# Nanobody edits against a bacterial MerR family transcriptional regulator

Target, a bacterial transcriptional regulator of the MerR family: MAEKRYYRISEVSRITGVEPHVLRYWEKEFRQIRPRRIKNQRLYTKKDLEIIKEIKRLVHIEGFTISGAKKRLEGQESNSSPLSQIKRDLLELYNFLAEGR

Starting nanobody (numbered sequentially, like the target): QVQLQESGGGLVQPGGSLRLSCAASGSISRIIMAGWYRQAPGKQREPVAISLDDGATDYAEPVKGRFTISRDNAQNKVYLQMNSLKPEDTAVYYCWLWTVGTTRSSWGQGTQVTVSS

Backbone model:
């Protein structure tokens, strides 16, 4: 079965549960969301859908602010020393648990 | 179930000011995003201003420097201060918000703003 390559905004909204007007704003905030524009249509890829799902999870389940989710996604692309990244992740988790108890 | 009530619209002369209020009531969890849209006669609803839960704001280009969005989280209110109003700002203004744990934004009924001499 061939996987669909492109999704319209209404399809993305149904799949992710994020309303179209929010999706349009998230495109401005999150550089990782890069829909193609073909004949005045926004077309999203599966990669875009996975990013949108992750943002939704971060803000609705994990309690992140929009700016916090933005930093989290940018931090995942860090190519600093692996040890430095591990240390930052552990400190972030520790602070999250200490604040949420 | 969140209910939104807008107020503060009306008739104002060009160059004048209005302050729109939006009161949220009901079962209100953490507000992730809040903002204002507007719809002029014969046009599609368009964004005006957005406020994020960390205090960041964003504005549509035609209103930058003239409009200011703000929030009172203790009272669950969202405001839009509109200065230096122009006839092209004439529209119905809608408040909206999106809270943790919901799938849909909540929208107000809209308040009419008319800028005319």
């Amino acid at each position: 079965m061939a996987e669909k390559r492109y999704y319209r905004i209404s399809e993305v909204s149904r799949i992710t549960g994020v309303e179209p007007h929010v999706l349009r704003y998230w495109e401005k905030e999150f550089r990782q969301i890069r829909p193609r524009r073909i004949k005045n249509q926004r077309l999203y890829t599966k990669k875009d859908l996975e990013i949108i799902k992750e943002i939704k999870r971060l803000v609705h389940i994990e309690g992140f602010t929009i700016s916090g989710a933005k930093k989290r996604l940018e931090g995942q692309e860090s190519n600093s020393s692996p040890l430095s990244q591990i240390k930052r992740d552990l400190l972030e988790l520790y602070n999250f648990l200490a604040e949420g108890r | 179930q969140v209910q939104l009530q807008e107020s503060g619209g009306g008739l104002v002369q060009p160059g004048g000011s209005l302050r729109l209020s939006c009161a949220a009531s009901g079962s209100i969890s953490r507000i992730i995003m809040a903002g204002w849209y507007r719809q002029a006669p014969g046009k599609q609803r368009e964004p005006v201003a957005i406020s994020l839960d960390d205090g960041a704001t964003d504005y549509a280009e035609p209103v930058k420097g003239r409009f200011t969005i703000s929030r009172d989280n203790a009272q669950n209110k969202v405001y839009l201060q509109m200065n230096s109003l122009k006839p092209e700002d004439t529209a119905v203004y809608y408040c909206w918000l999106w809270t943790v744990g919901t799938t849909r934004s909540s929208w107000g009924q809209g308040t009419q703003v008319t800028v005319s001499s």

All structures and binding effects described here were computed, and none was measured.

## 1. Candidate Leu52Ile/Asp53Asn/Thr103Val/Arg104Phe

Leu52Ile/Asp53Asn/Thr103Val/Arg104Phe on the target: probable large impairment. In CDR2, Leu52 had rested against target Tyr25 and Ile66, and Asp53 against Thr65. In CDR3, Thr103 had grazed target Gly17 and Glu19, and Arg104 had lain against Glu19. No reliable pose emerged, so the new contacts were unknown. The starting design remained the template, the best design so far.

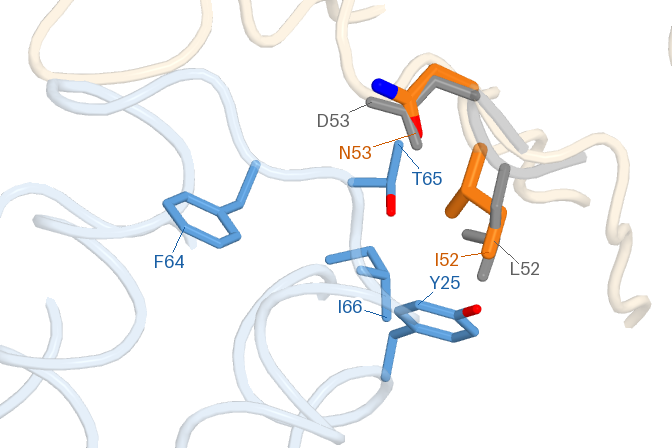
Leu52Ile/Asp53Asn near target Tyr25, Thr65 and Ile66, with old side chains gray, new ones orange and target residues blue. In every panel, a dashed line is a polar contact in that particular model; only those that persist from model to model count as bonds in the text.

## 2. Candidate Leu52Tyr/Thr99Glu

Once Leu52Tyr/Thr99Glu was introduced, the nanobody became a much weaker predicted binder. Thr99 in CDR3 had only brushed target His60, whereas Leu52 had fitted against Tyr25 and Ile66. A rigid aromatic ring may have crowded that spot, but no dependable pose was available to show it.

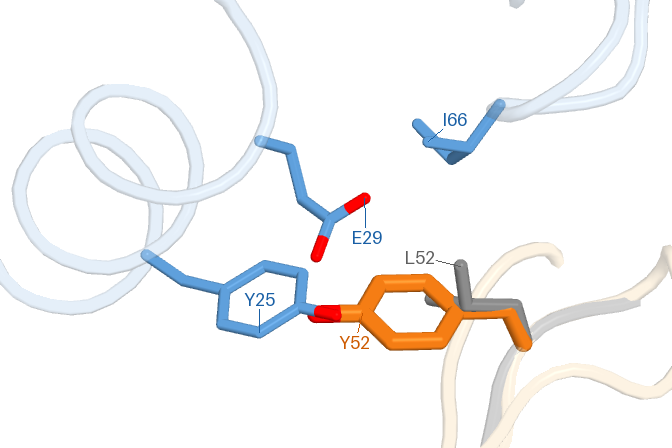
Leu52Tyr laid onto the template's pose, near target Tyr25, Glu29 and Ile66.

## 3. Candidate Asp58Lys/Thr103Val

Predicted binding with Asp58Lys/Thr103Val worsened. Asp58 in CDR2 had formed a salt bridge with target Lys28 while sitting near the like-charged Glu29, so reversing its charge could trade one attraction for another. Valine removed the hydroxyl at the lightly engaged position 103. The pose was too uncertain to show either effect.

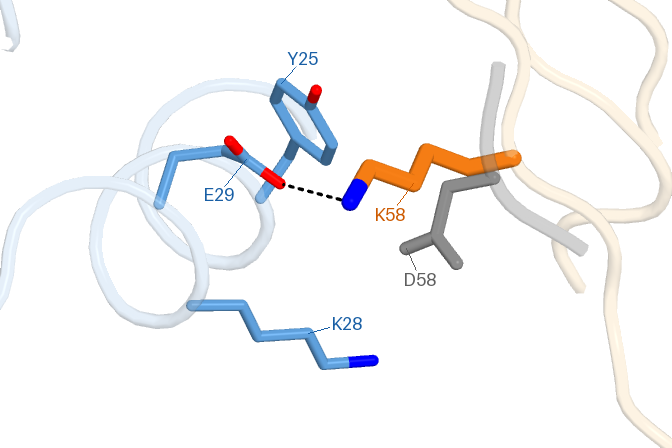
Asp58Lys near target Tyr25, Lys28 and Glu29.

## 4. Candidate Arg30Ser/Asp53Ile

Arg30Ser/Asp53Ile on the target: probable severe impairment. Arg30 in CDR1 had skimmed target Thr65, and Asp53 had pressed against it. Losing both charged side chains beside this polar loop residue may have been costly, though the candidate could not be placed reliably.

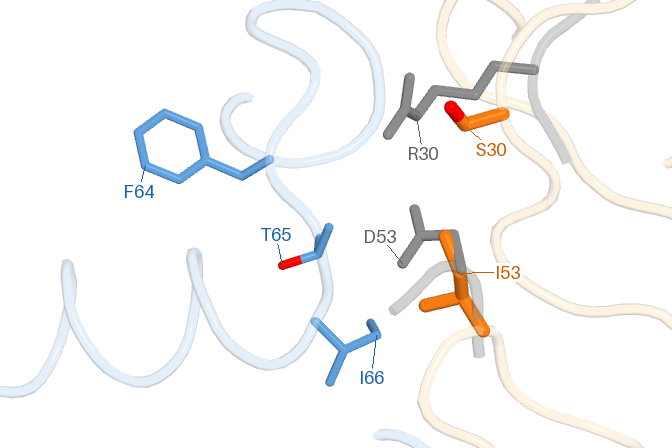
Arg30Ser/Asp53Ile near target Phe64, Thr65 and Ile66.

## 5. Candidate Met33Trp/Ser105Tyr

With Met33Trp/Ser105Tyr in place, the nanobody was expected to bind far more weakly. Met33 in CDR1 had lain against target Tyr25 and Ile66, and Ser105 in CDR3 had hydrogen-bonded to Glu19 and His21. No trustworthy pose remained, perhaps because large rings could not fit where a flexible chain and a small hydroxyl had sat.

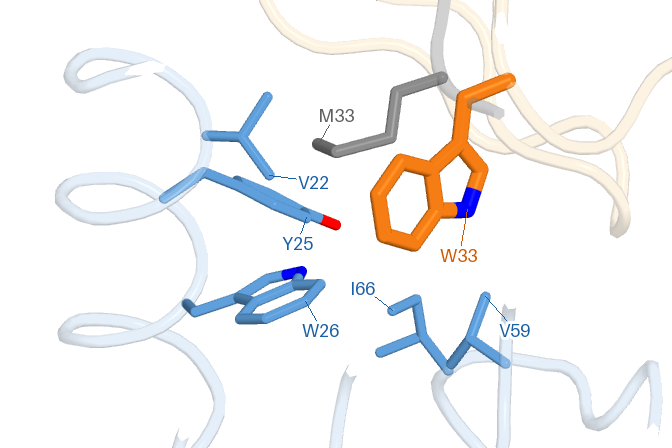
Met33Trp near target Tyr25, Trp26 and Ile66.

## 6. Candidate Trp98Leu/Thr99Pro

Modelled binding with Trp98Leu/Thr99Pro improved. Trp98 in CDR3 had touched target Val22, Trp26 and His60, while leucine kept only His60. Pro99 brushed His60 as threonine had. These contacts did not explain the gain, although a smaller side chain or a stiffer loop might have eased the fit. This candidate became the template.

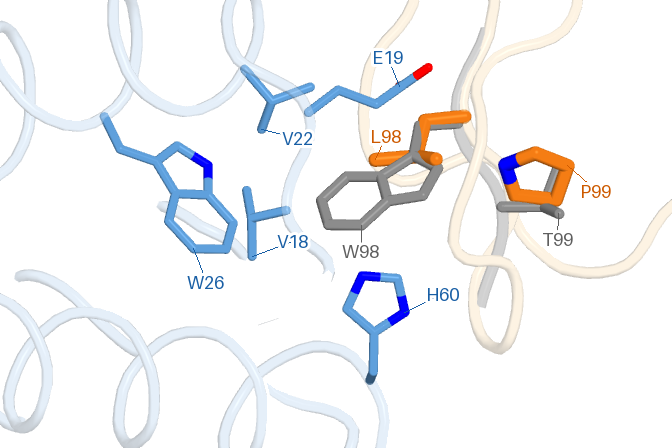
Trp98Leu/Thr99Pro near target Val22, Trp26 and His60.

## 7. Candidate Asp58Lys/Thr103Val

Asp58Lys/Thr103Val on the target, this time from the new template: probable impairment. Position 58 stayed against target Tyr25 and switched its salt bridge from Lys28 to Glu29. Val103 grazed target Gly17, Glu19 and Lys56 just as threonine had. Exchanging one bridge for another offered no clear reason for the loss.

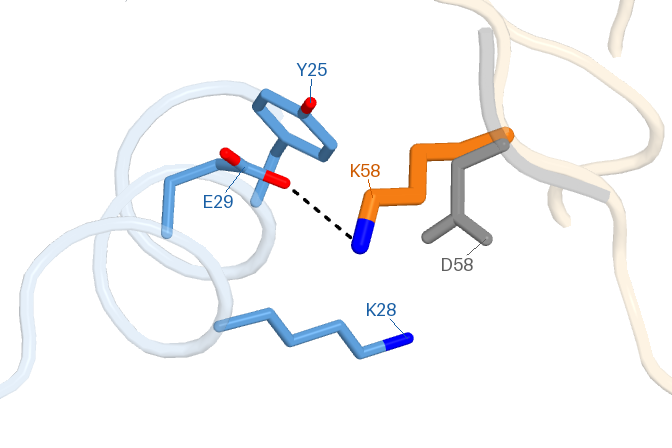
Asp58Lys beside target Tyr25, Lys28 and Glu29.

## 8. Candidate Asp53Leu/Gly101Glu/Thr102Gln/Ser105Asn

Once Asp53Leu/Gly101Glu/Thr102Gln/Ser105Asn was introduced, the nanobody became a far weaker binder in the prediction. Asp53 had hydrogen-bonded to the backbone of target Ile66, which a leucine side chain cannot do. In CDR3, the Gly101 backbone had bonded to target His60, Thr102 had grazed it, and Ser105 had bonded to Glu19 and His21. Several polar contacts were thus at risk, and no credible pose survived.

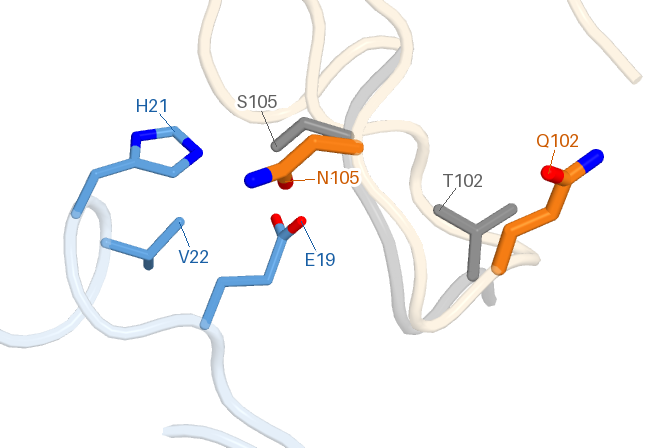
Thr102Gln/Ser105Asn laid onto the template's pose, near target Glu19, His21 and Val22.

## 9. Candidate Asp58Lys/Pro99Glu/Thr102Ile/Thr103Val

Computed binding with Asp58Lys/Pro99Glu/Thr102Ile/Thr103Val improved. Lys58 paired with target Glu29, giving up aspartate's contacts with Lys28 and Tyr25. Glu99 and Ile102 only brushed target His60, like their predecessors. Val103, however, now nestled against target Gly17, Val18, Lys56 and His60, where threonine had made only glancing contact.

Candidate 7 had carried the same edits at 58 and 103 and lost ground, so the difference lay in adding Pro99Glu/Thr102Ile. That pair may have reshaped CDR3 enough to seat the nonpolar valine. All four edits entered the template.

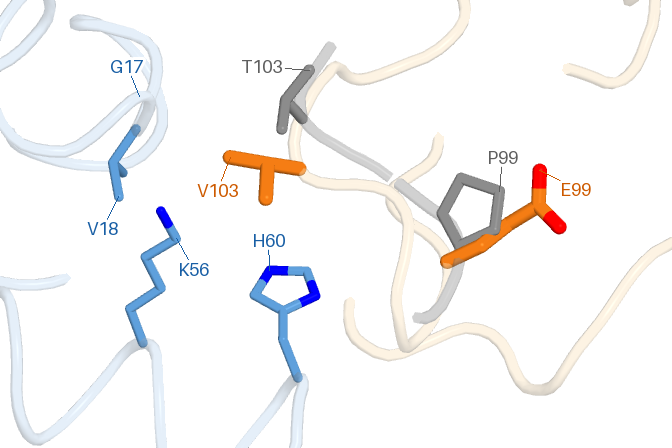
Pro99Glu/Thr103Val near target Gly17, Val18, Lys56 and His60.

## 10. Candidate Arg30Lys/Asp53Pro/Asp54Ser/Leu98Phe

Arg30Lys/Asp53Pro/Asp54Ser/Leu98Phe on the target: probable major impairment. Arg30 and Asp53 had hydrogen-bonded to the backbones of target Gly63 and Ile66, respectively, and Asp54 in CDR2 to Ser67. Leu98 had sat against target Val22 and His60. Disturbed hydrogen bonds or renewed bulk at 98 could have been responsible, but the pose was unresolved.

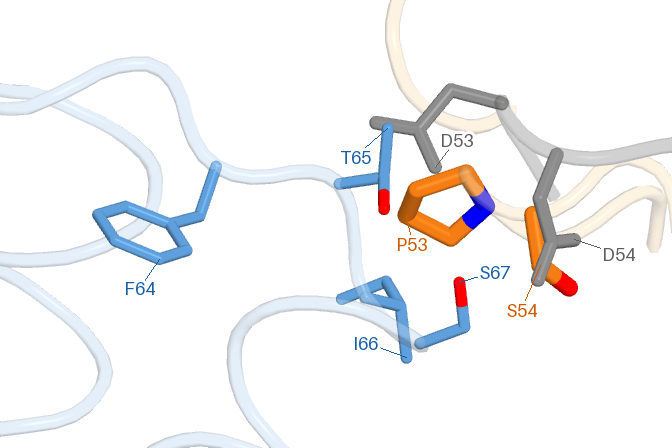
Asp53Pro/Asp54Ser laid onto the template's pose, near target Thr65, Ile66 and Ser67.

## 11. Candidate Met33Tyr/Glu99Thr/Arg104Lys/Ser105Tyr

Given Met33Tyr/Glu99Thr/Arg104Lys/Ser105Tyr, the nanobody became a much weaker modelled binder. Glu99 and Arg104 had been marginal contacts for target His60 and Glu19. Met33 had leaned on target Tyr25, and Ser105 had bonded to Glu19 and His21. As in candidate 5, rings at 33 and 105 coincided with an uncertain pose, suggesting limited room at one or both.

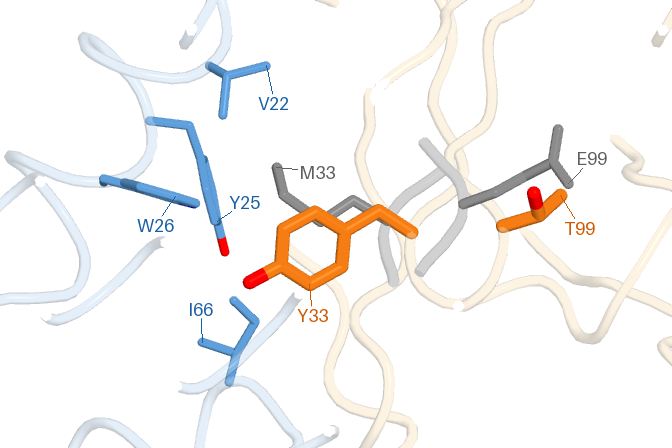
Met33Tyr/Glu99Thr laid onto the template's pose, near target Val22, Tyr25, Trp26 and Ile66.

## 12. Candidate Leu52Arg/Lys58Gly

Predicted binding with Leu52Arg/Lys58Gly improved. Arg52 kept leucine's packing against target Tyr25 and Ile66, added a hydrogen bond to Tyr25, and took over the Glu29 salt bridge as Gly58 dropped out of steady contact. Nearby, binder Asp54 settled against target Ser67 and bonded to its backbone, while Asp53 lost its bond to Ile66.

Arginine's nonpolar stem and charged tip plausibly suited this mixed surface, despite the like-charged target Lys70 close by. Neither edit was tested alone, and both were carried into the template.

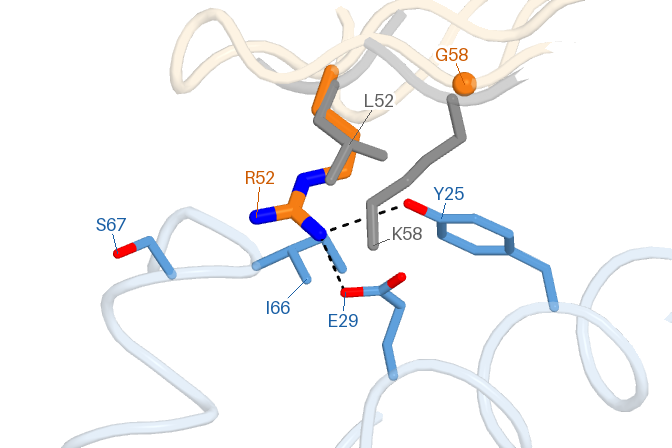
Leu52Arg/Lys58Gly near target Tyr25, Glu29, Ile66 and Ser67.

## 13. Candidate Arg52Phe/Asp54Asn/Leu98Phe/Ser105Met

Arg52Phe/Asp54Asn/Leu98Phe/Ser105Met on the target: probable large impairment. Phenylalanine could not reproduce Arg52's polar bonds to target Tyr25 and Glu29, nor methionine Ser105's hydroxyl chemistry beside Glu19 and His21. The other edits removed a charge next to target Ser67 and added bulk beside Val22 and His60. With no reliable pose, the cause stayed open.

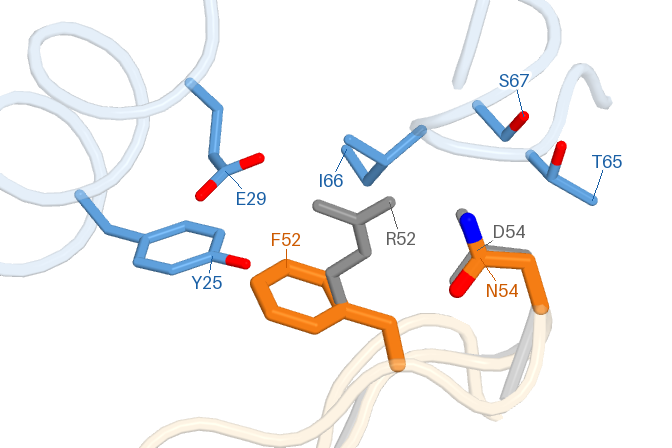
Arg52Phe/Asp54Asn laid onto the template's pose, near target Tyr25, Glu29 and Ser67.

## 14. Candidate Met33Val/Gly101Ser

Once Met33Val/Gly101Ser was introduced, the nanobody was predicted to be a much weaker binder. Valine may have been too short to reach target Tyr25 as Met33 had. Gly101 had bonded through its backbone to target His60, possibly in a conformation that disfavors any side chain. The pose was too doubtful to confirm either idea.

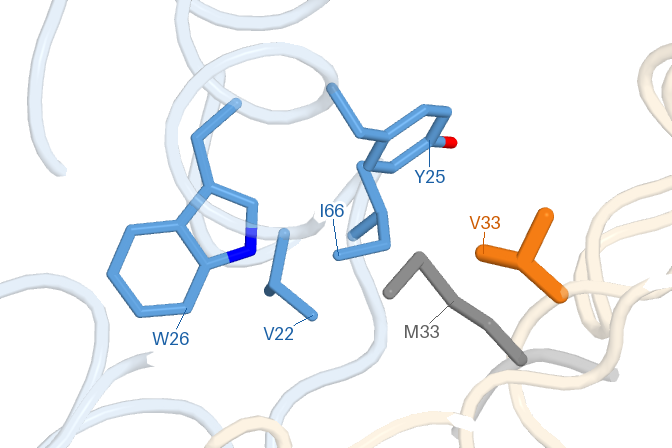
Met33Val near target Val22, Tyr25, Trp26 and Ile66.

## 15. Candidate Arg52Tyr/Asp54Asn

Expected binding with Arg52Tyr/Asp54Asn worsened sharply. Tyrosine lacked the charge for Arg52's bridge to target Glu29, and asparagine might have accepted the Ser67 backbone hydrogen bond less well than Asp54. Like the earlier candidates with a ring at 52, this one had no dependable pose.

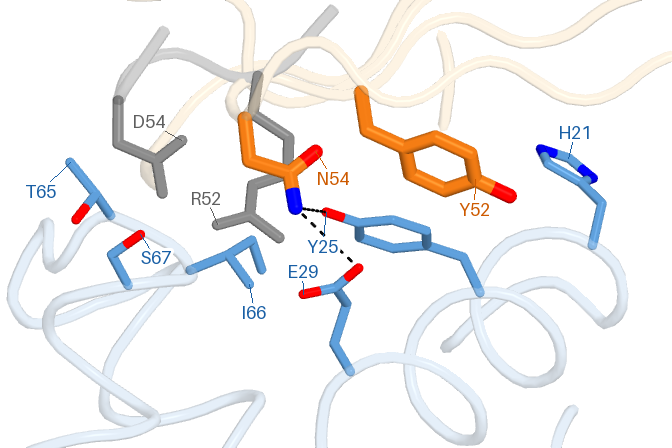
Arg52Tyr/Asp54Asn near target Tyr25, Glu29, Thr65 and Ser67.

## 16. Candidate Trp96Ile/Leu98Tyr

Trp96Ile/Leu98Tyr on the target: probable severe impairment. In CDR3, Trp96 had presented a broad face to target His21, and Leu98 had lodged against Val22 and His60. Isoleucine may have covered too little and tyrosine needed too much room, though the candidate could not be positioned with confidence.

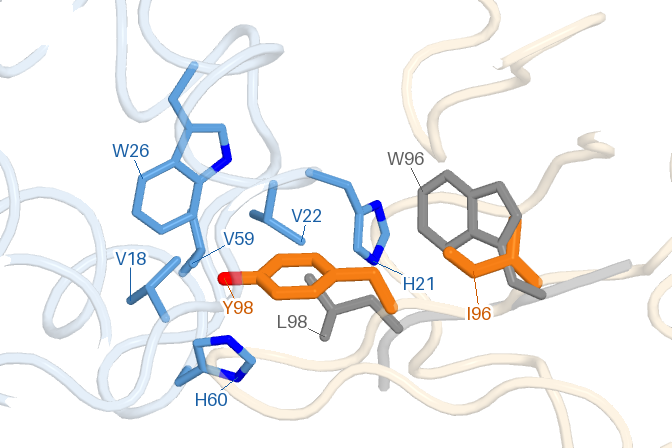
Trp96Ile/Leu98Tyr laid onto the template's pose, near target His21, Val22 and His60.

## The final design

Candidate 12 was the best overall, differing from the start by Leu52Arg/Asp58Gly/Trp98Leu/Thr99Glu/Thr102Ile/Thr103Val. It was predicted to bind far better than the starting design, with moderate confidence in its interface.

Final sequence: QVQLQESGGGLVQPGGSLRLSCAASGSISRIIMAGWYRQAPGKQREPVAISRDDGATGYAEPVKGRFTISRDNAQNKVYLQMNSLKPEDTAVYYCWLLEVGIVRSSWGQGTQVTVSS

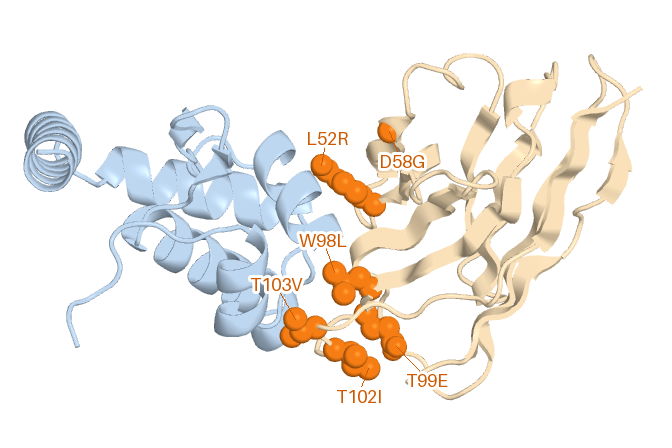
The whole final complex, with the target pale blue, the binder pale orange and side chains differing from the start as orange spheres.

## What this target wants from a binder

The predictions favored a long, positive side chain at binder position 52, lying on target Tyr25 and Ile66 and reaching Glu29. With arginine there, position 58 needed no side chain. They also favored retaining binder Arg30, Asp53 and Asp54 along the target's Gly63 to Ser67 stretch.

Around target His60, they favored medium-sized nonpolar residues at binder positions 98 and 103, with backbone hydrogen bonds from Glu99 and Gly101. Val103 packed closely only in the company of Glu99 and Ile102. Binder Ile32 and Val100 also touched His60, and Met33 and Ile50 covered Tyr25. Target His21 was met by binder Trp96 and framework Tyr37 and Trp107, while the small, polar Ser105 bonded to both His21 and Glu19.

The predictions disfavored candidates that introduced aromatic rings at 33, 52 or 98, or replaced Asp53, Asp54, Gly101 or Ser105. Every edit came with others, so these cautions apply more firmly to the combinations than to any single residue.